Researcher: The target is DNA polymerase III subunit chi from Aquabacterium sp.: MNVIFHFNVPDKLGYALRLARKVHAGGHRAMIVGADADLDKLNRWLWEQDPNDFVPHVRVPRSGAVAPRLLPTPLWLGEAPAEAGCGLLLNLGDDMPTPLDRVARVNELVSTDPEDRSRARARWRRYEELGWSIQRHEVPS

The starting nanobody, numbered sequentially along its chain, is: EVQLVESGGGLVQAGESLRLSCAASGSTSGILIMGWYRQPPGKQREGVAAIDAEDRTGYAESVKGRFAISKANAKNTVYLQMNSLRPEDTAVYYCKVYRGLTYYWGQGTQVTVSS

The predicted pose of the binder on its target:
């Protein structure tokens, strides 16, 4: 189990989209976890931006149940980790993306905001307590 | 494997309308996205419109309000209604489908808009 912390991200939503597009181009599945308002923006941006950059995606309902025909969807957007077989989880949220018992790899996104950094340090300590391998990535501003 | 056949291209005058069709055959269950791309003469291929399994749609800014994408699930067919055509819409139009972690492309259909 490993986590990468991306620090000094100036635009979390744009960064998350670029990372998700990279993962999809590499043939892998991903899930973005975050607050409902951020997921609404991402959901709109995926359709309103350049159609050349389309990534098939599904918004996971609060029930956590996705229609069977949509289960193969390569990008999932949800408020909590879902059982999707996604190899990569991107966390936009303030809290640990729980449950983690079926998650092998997490990317934690941390903005330049001091409060966001403080909340990220708390999550870092939690990953340490769980025995995860932790890597740091500094994003140039 | 998915086979895609486009139809409906042709020569029209500026301001007229044209409707493209793309019929999918083969292993069509689990298609997640169907879309239209175009390659203008001497230019790179660009996205035009897409529709997903939940009927959400997206459009390139240059065609928004003029083009409409739709599909008929029972026929595994996606349509592109192109209204108020301009000479700059002249291109080879391609159908593209995403299924089974793989993208499939049609052979293309020529659309020519004369002034």
């Amino acid at each position: 189990m490993n986590v990468i912390f991306h620090f000094n991200v100036p635009d979390k939503l744009g960064y998350a989209l670029r990372l998700a597009r990279k993962v999809h181009a590499g043939g892998h599945r991903a899930m973005i976890v975050g607050a409902d308002a951020d997921l609404d923006k991402l959901n709109r941006w995926l359709w309103e931006q350049d159609p050349n950059d389309f990534v098939p995606h599904v918004r996971v309902p609060r029930s956590g149940a996705v229609a069977p025909r949509l289960l193969p969807t390569p990008l999932w957007l949800g408020e909590a980790p879902a059982e999707a077989g996604c190899g990569l989880l991107l966390n936009l949220g303030d809290d640990m993306p729980t449950p983690l018992d079926r998650v092998a790899r997490v990317n934690e996104l941390v903005s330049t905001d001091p409060e966001d950094r403080s909340r990220a340090r708390a999550r870092w300590r939690r990953y340490e307590e769980l025995g995860w391998s932790i890597q740091r990535h500094e994003v140039p501003s | 494997e998915v086979q895609l056949v486009e139809s409906g291209g042709g020569l029209v005058q500026a301001g007229e309308s044209l409707r493209l069709s793309c019929a999918a055959s083969g292993s069509t269950s689990g298609i997640l996205i169907m879309g239209w791309y175009r390659q203008p003469p001497g230019k790179q291929r660009e996205g035009v419109a897409a529709i997903d399994a939940e009927d959400r749609t997206g459009y390139a800014e240059s065609v928004k309000g003029r083009f409409a994408i739709s599909k008929a699930n029972a026929k595994n067919t996606v349509y592109l209604q192109m209204n108020s055509l301009r000479p700059e819409d002249t291109a080879v139009y391609y159908c593209k489908v995403y299924r089974g972690l793989t993208y499939y492309w049609g052979q293309g259909t020529q659309v020519t808009v004369s002034s």

Modeller: Every structure and binding outcome here is a computational prediction, not a measurement.

Researcher: What does Tyr98Leu do in the nanobody's CDR3?

Modeller: It is predicted to be harmful. Tyr98 rests against the target's His24, Pro56 and Pro74, and with leucine no reliable binding mode emerges. Aromatic rings stack well on proline and histidine, so a shorter, branched side chain is probably a poor substitute.

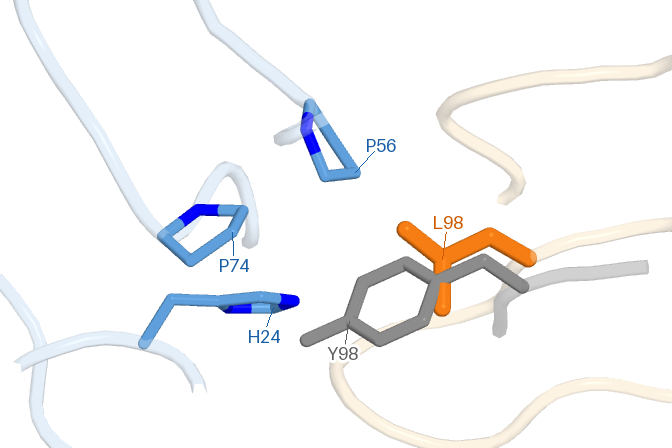
Tyr98Leu is shown beside target His24, Pro56 and Pro74, with the old side chain gray, the new one orange and target residues blue. Throughout, dashed lines are the polar contacts of just the one model drawn; the description keeps to bonds found in a majority of the models.

Researcher: What about Ile33Leu in CDR1 with Tyr59Ile in CDR2?

Modeller: The predicted effect is positive, and this becomes the best design so far. Leu33 keeps isoleucine's contacts with target Trp47 and Pro56 and also reaches target Phe54, perhaps because branching farther from the backbone suits this hydrophobic patch. Ile59 only grazes target Trp47, as tyrosine did. The nanobody's framework Tyr37 also gains hydrogen bonds to target Asp53 and the backbone of target Phe54. Neither mutation can be credited alone.

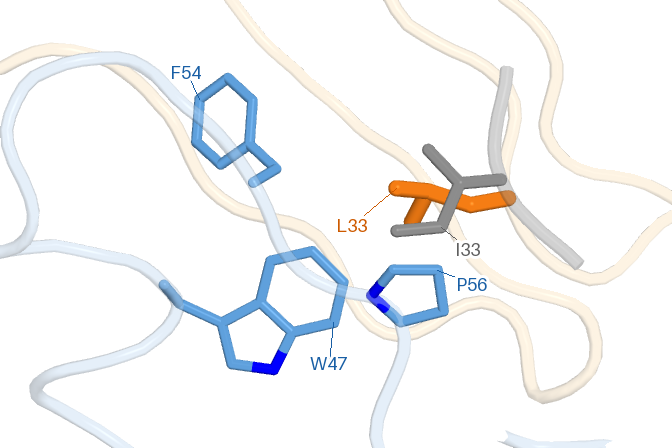
Ile33Leu is shown with target Trp47, Phe54 and Pro56.

Researcher: With those carried forward, how does Ala50Leu in CDR2 fare alongside Tyr98Thr?

Modeller: The pair is predicted to be very harmful, leaving the complex uncertain. Ala50 sits against target Phe54, where leucine may not fit, while threonine lacks the ring that Tyr98 lays on target Pro56 and Pro74. Either could be responsible.

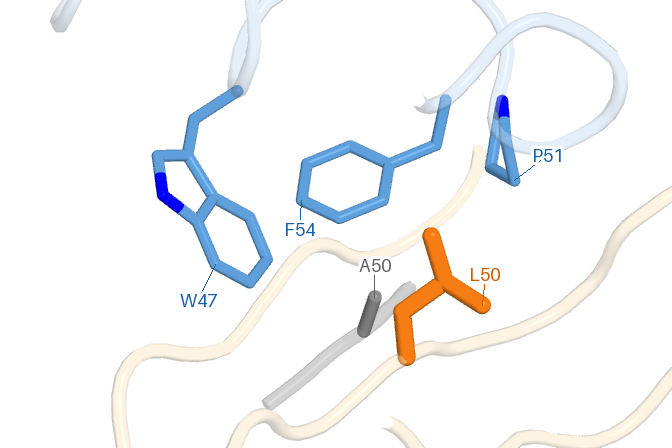
Ala50Leu is shown with target Trp47, Pro51 and Phe54.

Researcher: Suppose we combine Thr57Val in CDR2 with Tyr98Phe and Tyr103Met in CDR3.

Modeller: The predicted effect is negative against the best design so far. Phe98 still covers target Pro56 and Pro74 and also touches target His24. But Tyr103's hydrogen bond and packing with that histidine disappear, as Met103 finds no lasting partner. Val57 loses threonine's faint touch on target Trp47, and the nanobody's Leu32 leaves target Pro72, though its Arg56 gains contact with target His57. Losing Tyr103 is a plausible cause, but it is not isolated.

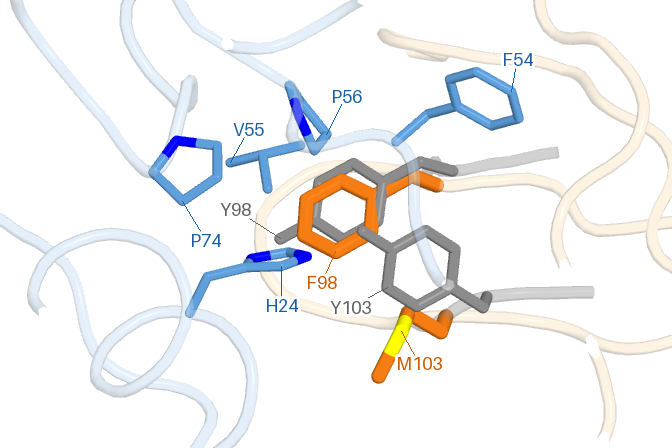
Tyr98Phe and Tyr103Met are shown with target His24, Phe54, Val55, Pro56 and Pro74.

Researcher: And Ala50Trp with Arg56Phe, both in CDR2?

Modeller: That has a strongly negative predicted effect, with no trustworthy placement on the target. Arg56 lies on target Trp47 and hydrogen-bonds to target Asn43 and the His57 backbone, bonds that phenylalanine's side chain cannot make. Tryptophan may also be too bulky for alanine's spot against target Phe54.

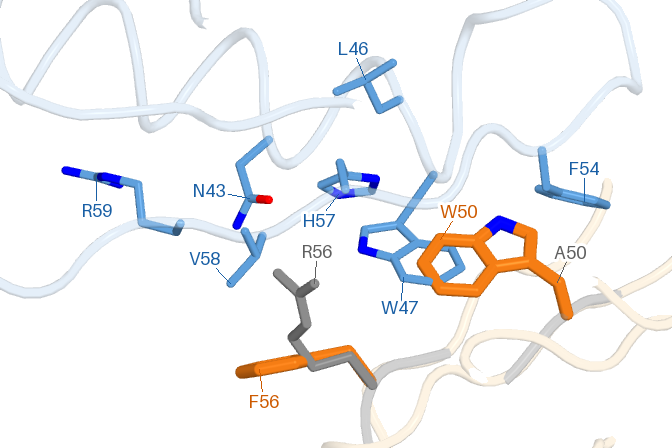
Arg56Phe and Ala50Trp, overlaid on the earlier design's pose, are shown near target Asn43, Trp47, Phe54 and His57.

Researcher: What happens with Thr57Asp alone?

Modeller: It is predicted to be harmless but no help, so threonine stays. Both side chains merely brush target Trp47, which suggests the position is exposed enough to tolerate a charge.

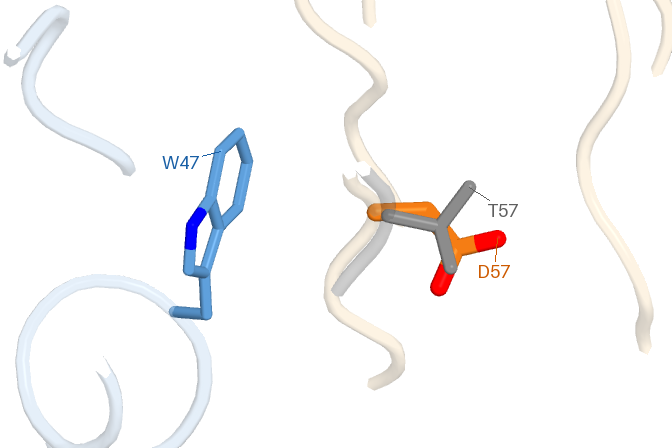
Thr57Asp is shown beside target Trp47.

Researcher: How does a round with Leu33Ser and Tyr98Trp turn out?

Modeller: The predicted effect is sharply negative, and the binding mode becomes unclear. Small, polar serine is unlikely to replace leucine's packing on target Trp47, Phe54 and Pro56. Tryptophan keeps position 98 aromatic, but its larger ring may sit differently on target Pro56 and Pro74. Their effects cannot be separated.

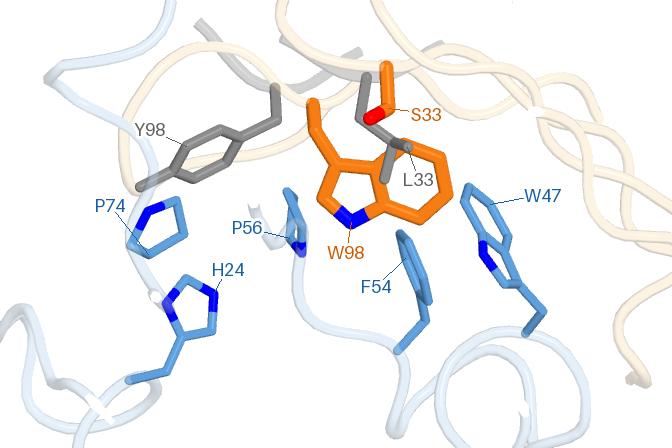
Tyr98Trp and Leu33Ser are shown with target His24, Trp47, Phe54, Pro56 and Pro74.

Researcher: What comes of Ala50Val and Glu54Trp in CDR2?

Modeller: They are predicted to be very harmful together, giving no dependable complex. The nanobody's Glu54 forms a salt bridge with target Arg69 and leans on target Leu70, and tryptophan removes the charge. Valine adds bulk beside target Phe54. Each larger residue at nanobody position 50 has fared badly, hinting at limited room, though always alongside another mutation.

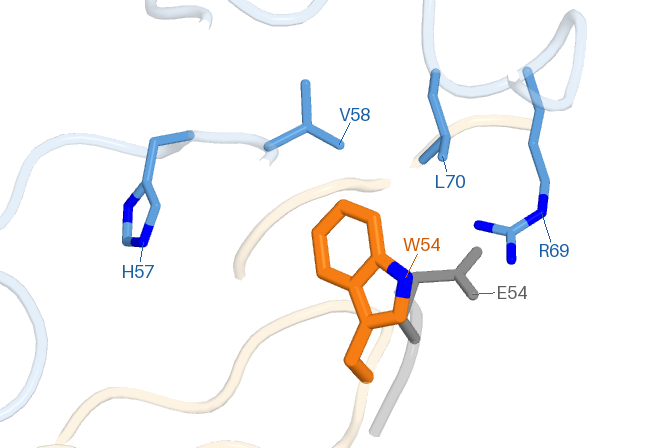
Glu54Trp is shown with target His57, Val58, Arg69 and Leu70.

Researcher: Take Leu33Ala in CDR1, with Asp52Phe and Arg56Trp in CDR2.

Modeller: The predicted effect is large and negative, and no convincing arrangement remains. All three original side chains touch target Trp47. Shrinking Leu33 probably leaves a gap, while two new aromatic rings may crowd the tryptophan's surroundings.

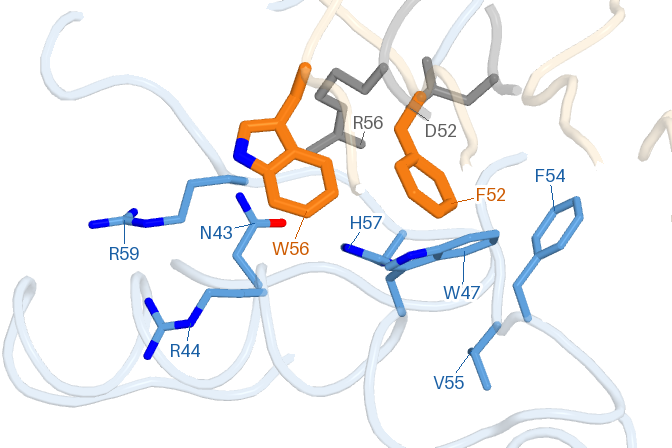
Arg56Trp and Asp52Phe are shown near target Asn43, Trp47, Phe54 and His57.

Researcher: What about Leu32Met in CDR1 with Asp52Glu?

Modeller: These are predicted to be very harmful. Met32 retains leucine's contacts with target Leu70 and Thr73 but misses target Pro72, and Glu52 lies against target Trp47 as aspartate did. Such small contact changes do not explain so large a drop.

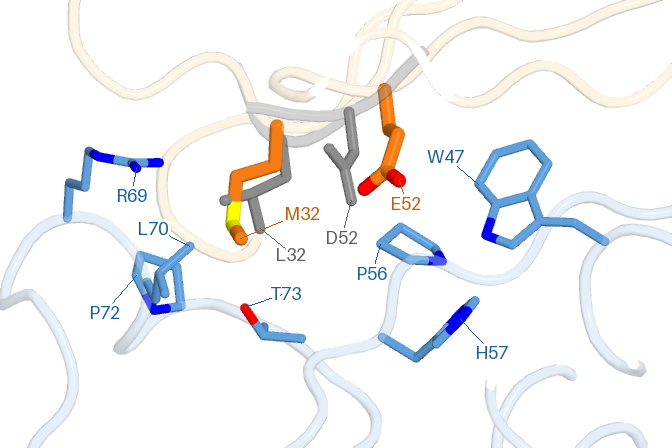
Leu32Met and Asp52Glu are shown near target Trp47, Leu70, Pro72 and Thr73.

Researcher: How do Arg56Val and Tyr98Lys fare?

Modeller: Their predicted effect is strongly negative, with the nanobody's placement unresolved. Valine cannot reproduce arginine's hydrogen bonds to target Asn43 and His57. Lysine puts a flexible, charged chain where a ring covered target Pro56 and Pro74. Either loss could matter.

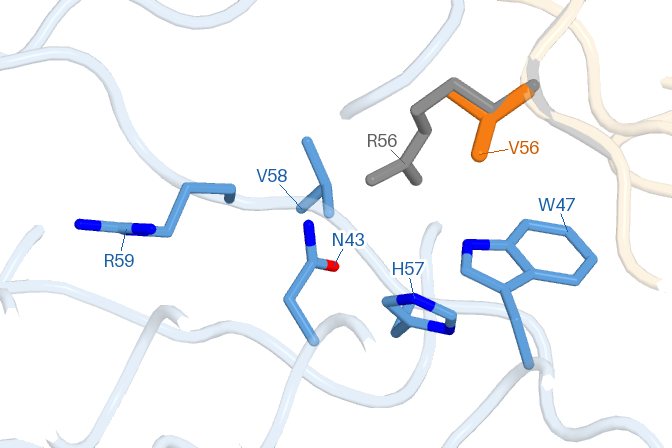
Arg56Val, overlaid on the earlier design's pose, is shown near target Asn43, Trp47 and His57.

Researcher: And Leu101Pro with Tyr103Leu, both in CDR3?

Modeller: That combination is predicted to be harmful. Leu101 only skims target Pro72, whereas Tyr103 both packs against and hydrogen-bonds to target His24. Neither replacement keeps a stable contact. As with methionine, losing the tyrosine's ring and hydroxyl is a likely cost, although proline could also reshape the loop.

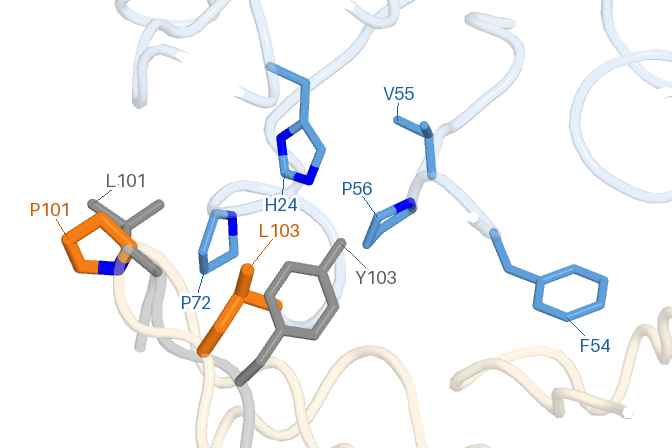
Tyr103Leu and Leu101Pro are shown near target His24, Pro56 and Pro72.

Researcher: What does a round with Thr57Tyr and Gly58Val in CDR2, plus Tyr98Ser, give?

Modeller: It gives a strongly negative predicted effect and no clear binding mode. Thr57 lightly touches target Trp47, and Gly58 skims both target Trp47 and Phe54, so added bulk might obstruct their approach. Serine also removes the ring from position 98, whose loss could account for much of this.

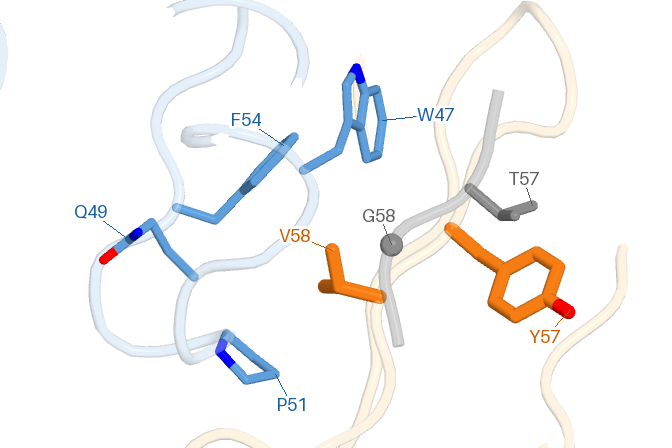
Gly58Val and Thr57Tyr are shown with target Trp47, Gln49, Pro51 and Phe54.

Researcher: How about Leu32Phe, Ala53Pro and Tyr103Trp, one in each CDR?

Modeller: The set is predicted to be very harmful, and the complex is poorly defined. Phenylalanine may not fit leucine's place against target Leu70, Pro72 and Thr73. Proline constrains the backbone where Ala53 skirts target Arg69 and Leu70, and tryptophan changes the hydrogen-bonding geometry offered to target His24. No single cause stands out.

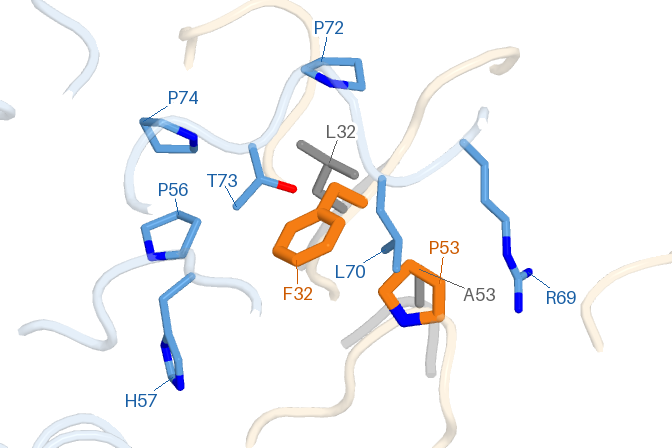
Leu32Phe and Ala53Pro are shown near target Arg69, Leu70, Pro72 and Thr73.

Researcher: What if Tyr103Trp comes with Arg56His and Gly58Ala?

Modeller: Again the predicted effect is strongly negative, without a reliable fit. Histidine has less reach than arginine toward target Asn43 and His57, and alanine adds a methyl near target Trp47 and Phe54. Tryptophan in place of the tyrosine at target His24 is common to this round and the previous one, making it suspect, though untested alone.

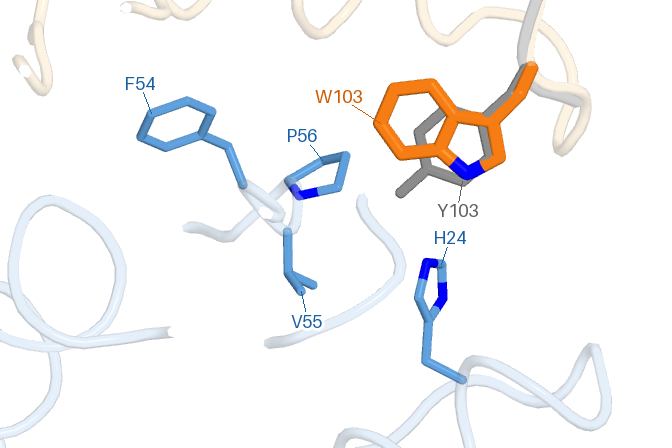
Tyr103Trp, overlaid on the earlier design's pose, is shown with target His24, Phe54, Val55 and Pro56.

Researcher: What does Thr57Val do by itself?

Modeller: It is predicted to be very helpful and becomes the best design so far. Valine only grazes target Trp47, like threonine, so direct contact does not explain the gain. Elsewhere, the nanobody's Arg56 adds a hydrogen bond to target His57 and its Tyr98 adds one to the target's Pro72 backbone, while its Glu54 leaves target Leu70. Swapping a hydroxyl for a methyl may subtly settle CDR2. This also suggests that Tyr98Phe, Tyr103Met or both masked its benefit earlier.

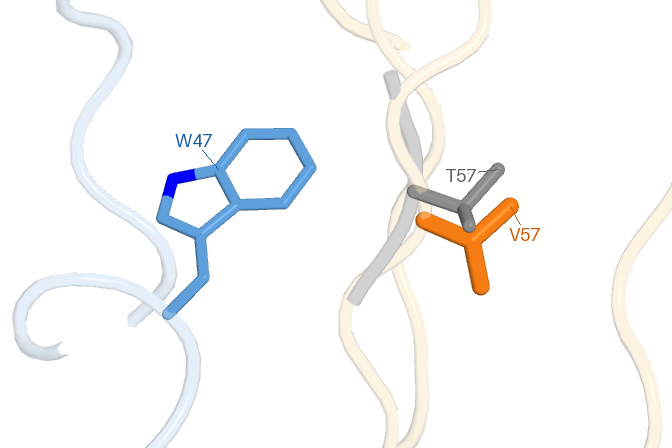
Thr57Val is shown beside target Trp47.

Researcher: Keeping Val57, what about Asp52Asn, Ala53Val and Arg56Glu in CDR2?

Modeller: The predicted effect is positive, making this the best design so far. Where alanine hardly reached target Arg69, Val53 packs against it and target Leu70, and makes a backbone hydrogen bond to the arginine. The nanobody's Glu54 gains packing on target Ala67 and Leu70. Asn52 keeps aspartate's contact with target Trp47, and Glu56 lies against that ring too, giving up arginine's hydrogen bonds, which thus appear dispensable here.

There are possible costs: the nanobody's Leu32 loses target Pro72, and its Glu61 approaches the like-charged target Glu48. Valine's closer fit may drive the gain, but no mutation is isolated.

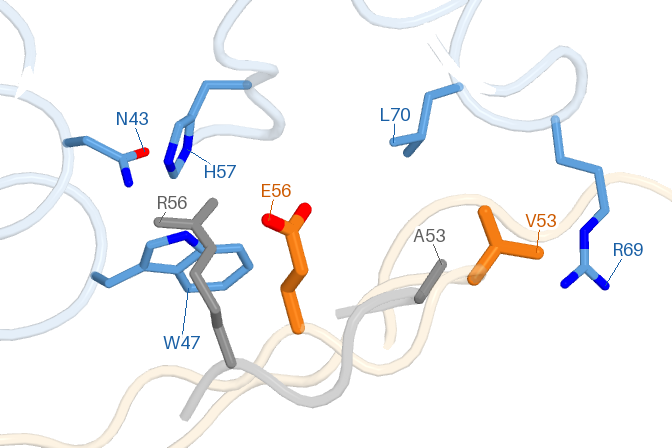
Arg56Glu and Ala53Val are shown with target Asn43, Trp47, His57, Arg69 and Leu70.

Researcher: From that design, what does Glu54Leu do?

Modeller: It is predicted to be harmful. Leucine still touches target Leu70 but loses target Ala67 and the salt bridge to target Arg69. The neighboring Val53 also loses its hydrogen bond to that arginine and its packing on target Leu70. The nanobody's Leu32 regains target Pro72 and its Glu61 no longer crowds target Glu48, without compensating. The charge pair probably helps hold CDR2 in place, so glutamate stays.

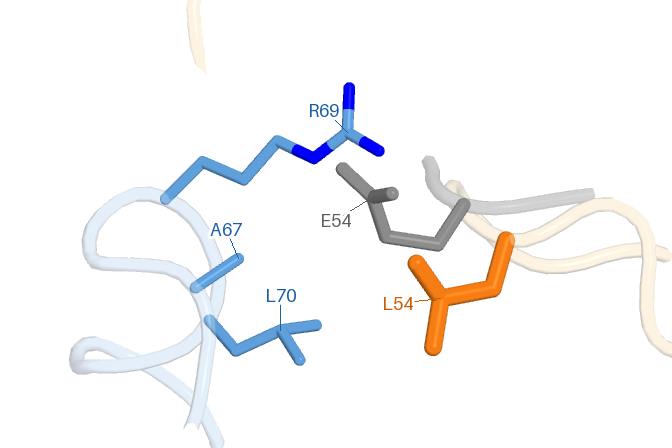
Glu54Leu is shown with target Ala67, Arg69 and Leu70.

Researcher: Which design is best overall?

Modeller: The one carrying Ile33Leu, Asp52Asn, Ala53Val, Arg56Glu, Thr57Val and Tyr59Ile. It has a confidently modelled interface and is predicted to be far better than the start.

Its sequence is: EVQLVESGGGLVQAGESLRLSCAASGSTSGILLMGWYRQPPGKQREGVAAINVEDEVGIAESVKGRFAISKANAKNTVYLQMNSLRPEDTAVYYCKVYRGLTYYWGQGTQVTVSS

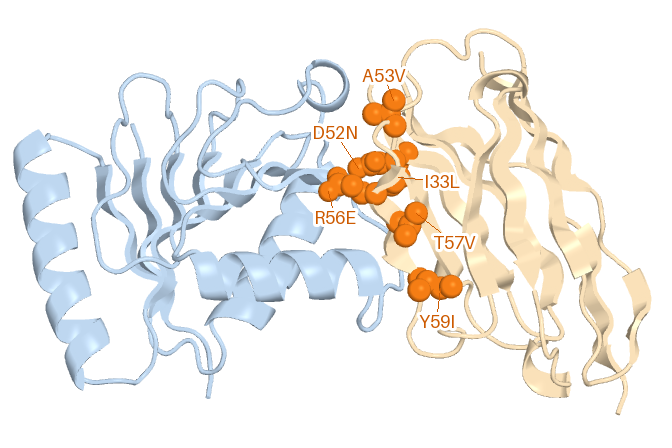
The final complex shows the target in pale blue and the nanobody in pale orange, with side chains that differ from the start as orange spheres.

Researcher: What does this target want from a binder?

Modeller: The predictions favor close hydrophobic packing on target Trp47, Phe54 and Pro56. In the nanobody, Leu33 spans that patch, small Ala50 meets the phenylalanine, and Asn52 and Glu56 flank the tryptophan. Nearby, valine is favored at nanobody position 57 despite little direct contact.

Around the target's helical Arg69 and Leu70, they favor an acidic side chain at nanobody position 54, supported by nonpolar Val53 and Leu32. They also favor tyrosines in CDR3, with Tyr98 over target His24, Pro56 and Pro74, and Tyr103 hydrogen-bonded to that histidine. Polar contacts complete the modelled interface: nanobody Tyr37 and Lys96 engage target Asp53, and nanobody Lys64 pairs with target Glu48.

The clearest mutations to avoid, each predicted to be harmful alone, are leucine in place of the nanobody's Tyr98 or Glu54. On weaker evidence from combined mutations, the predictions also disfavor shrinking its Leu33, enlarging its Ala50 or Gly58, and replacing its Leu32 or Tyr103.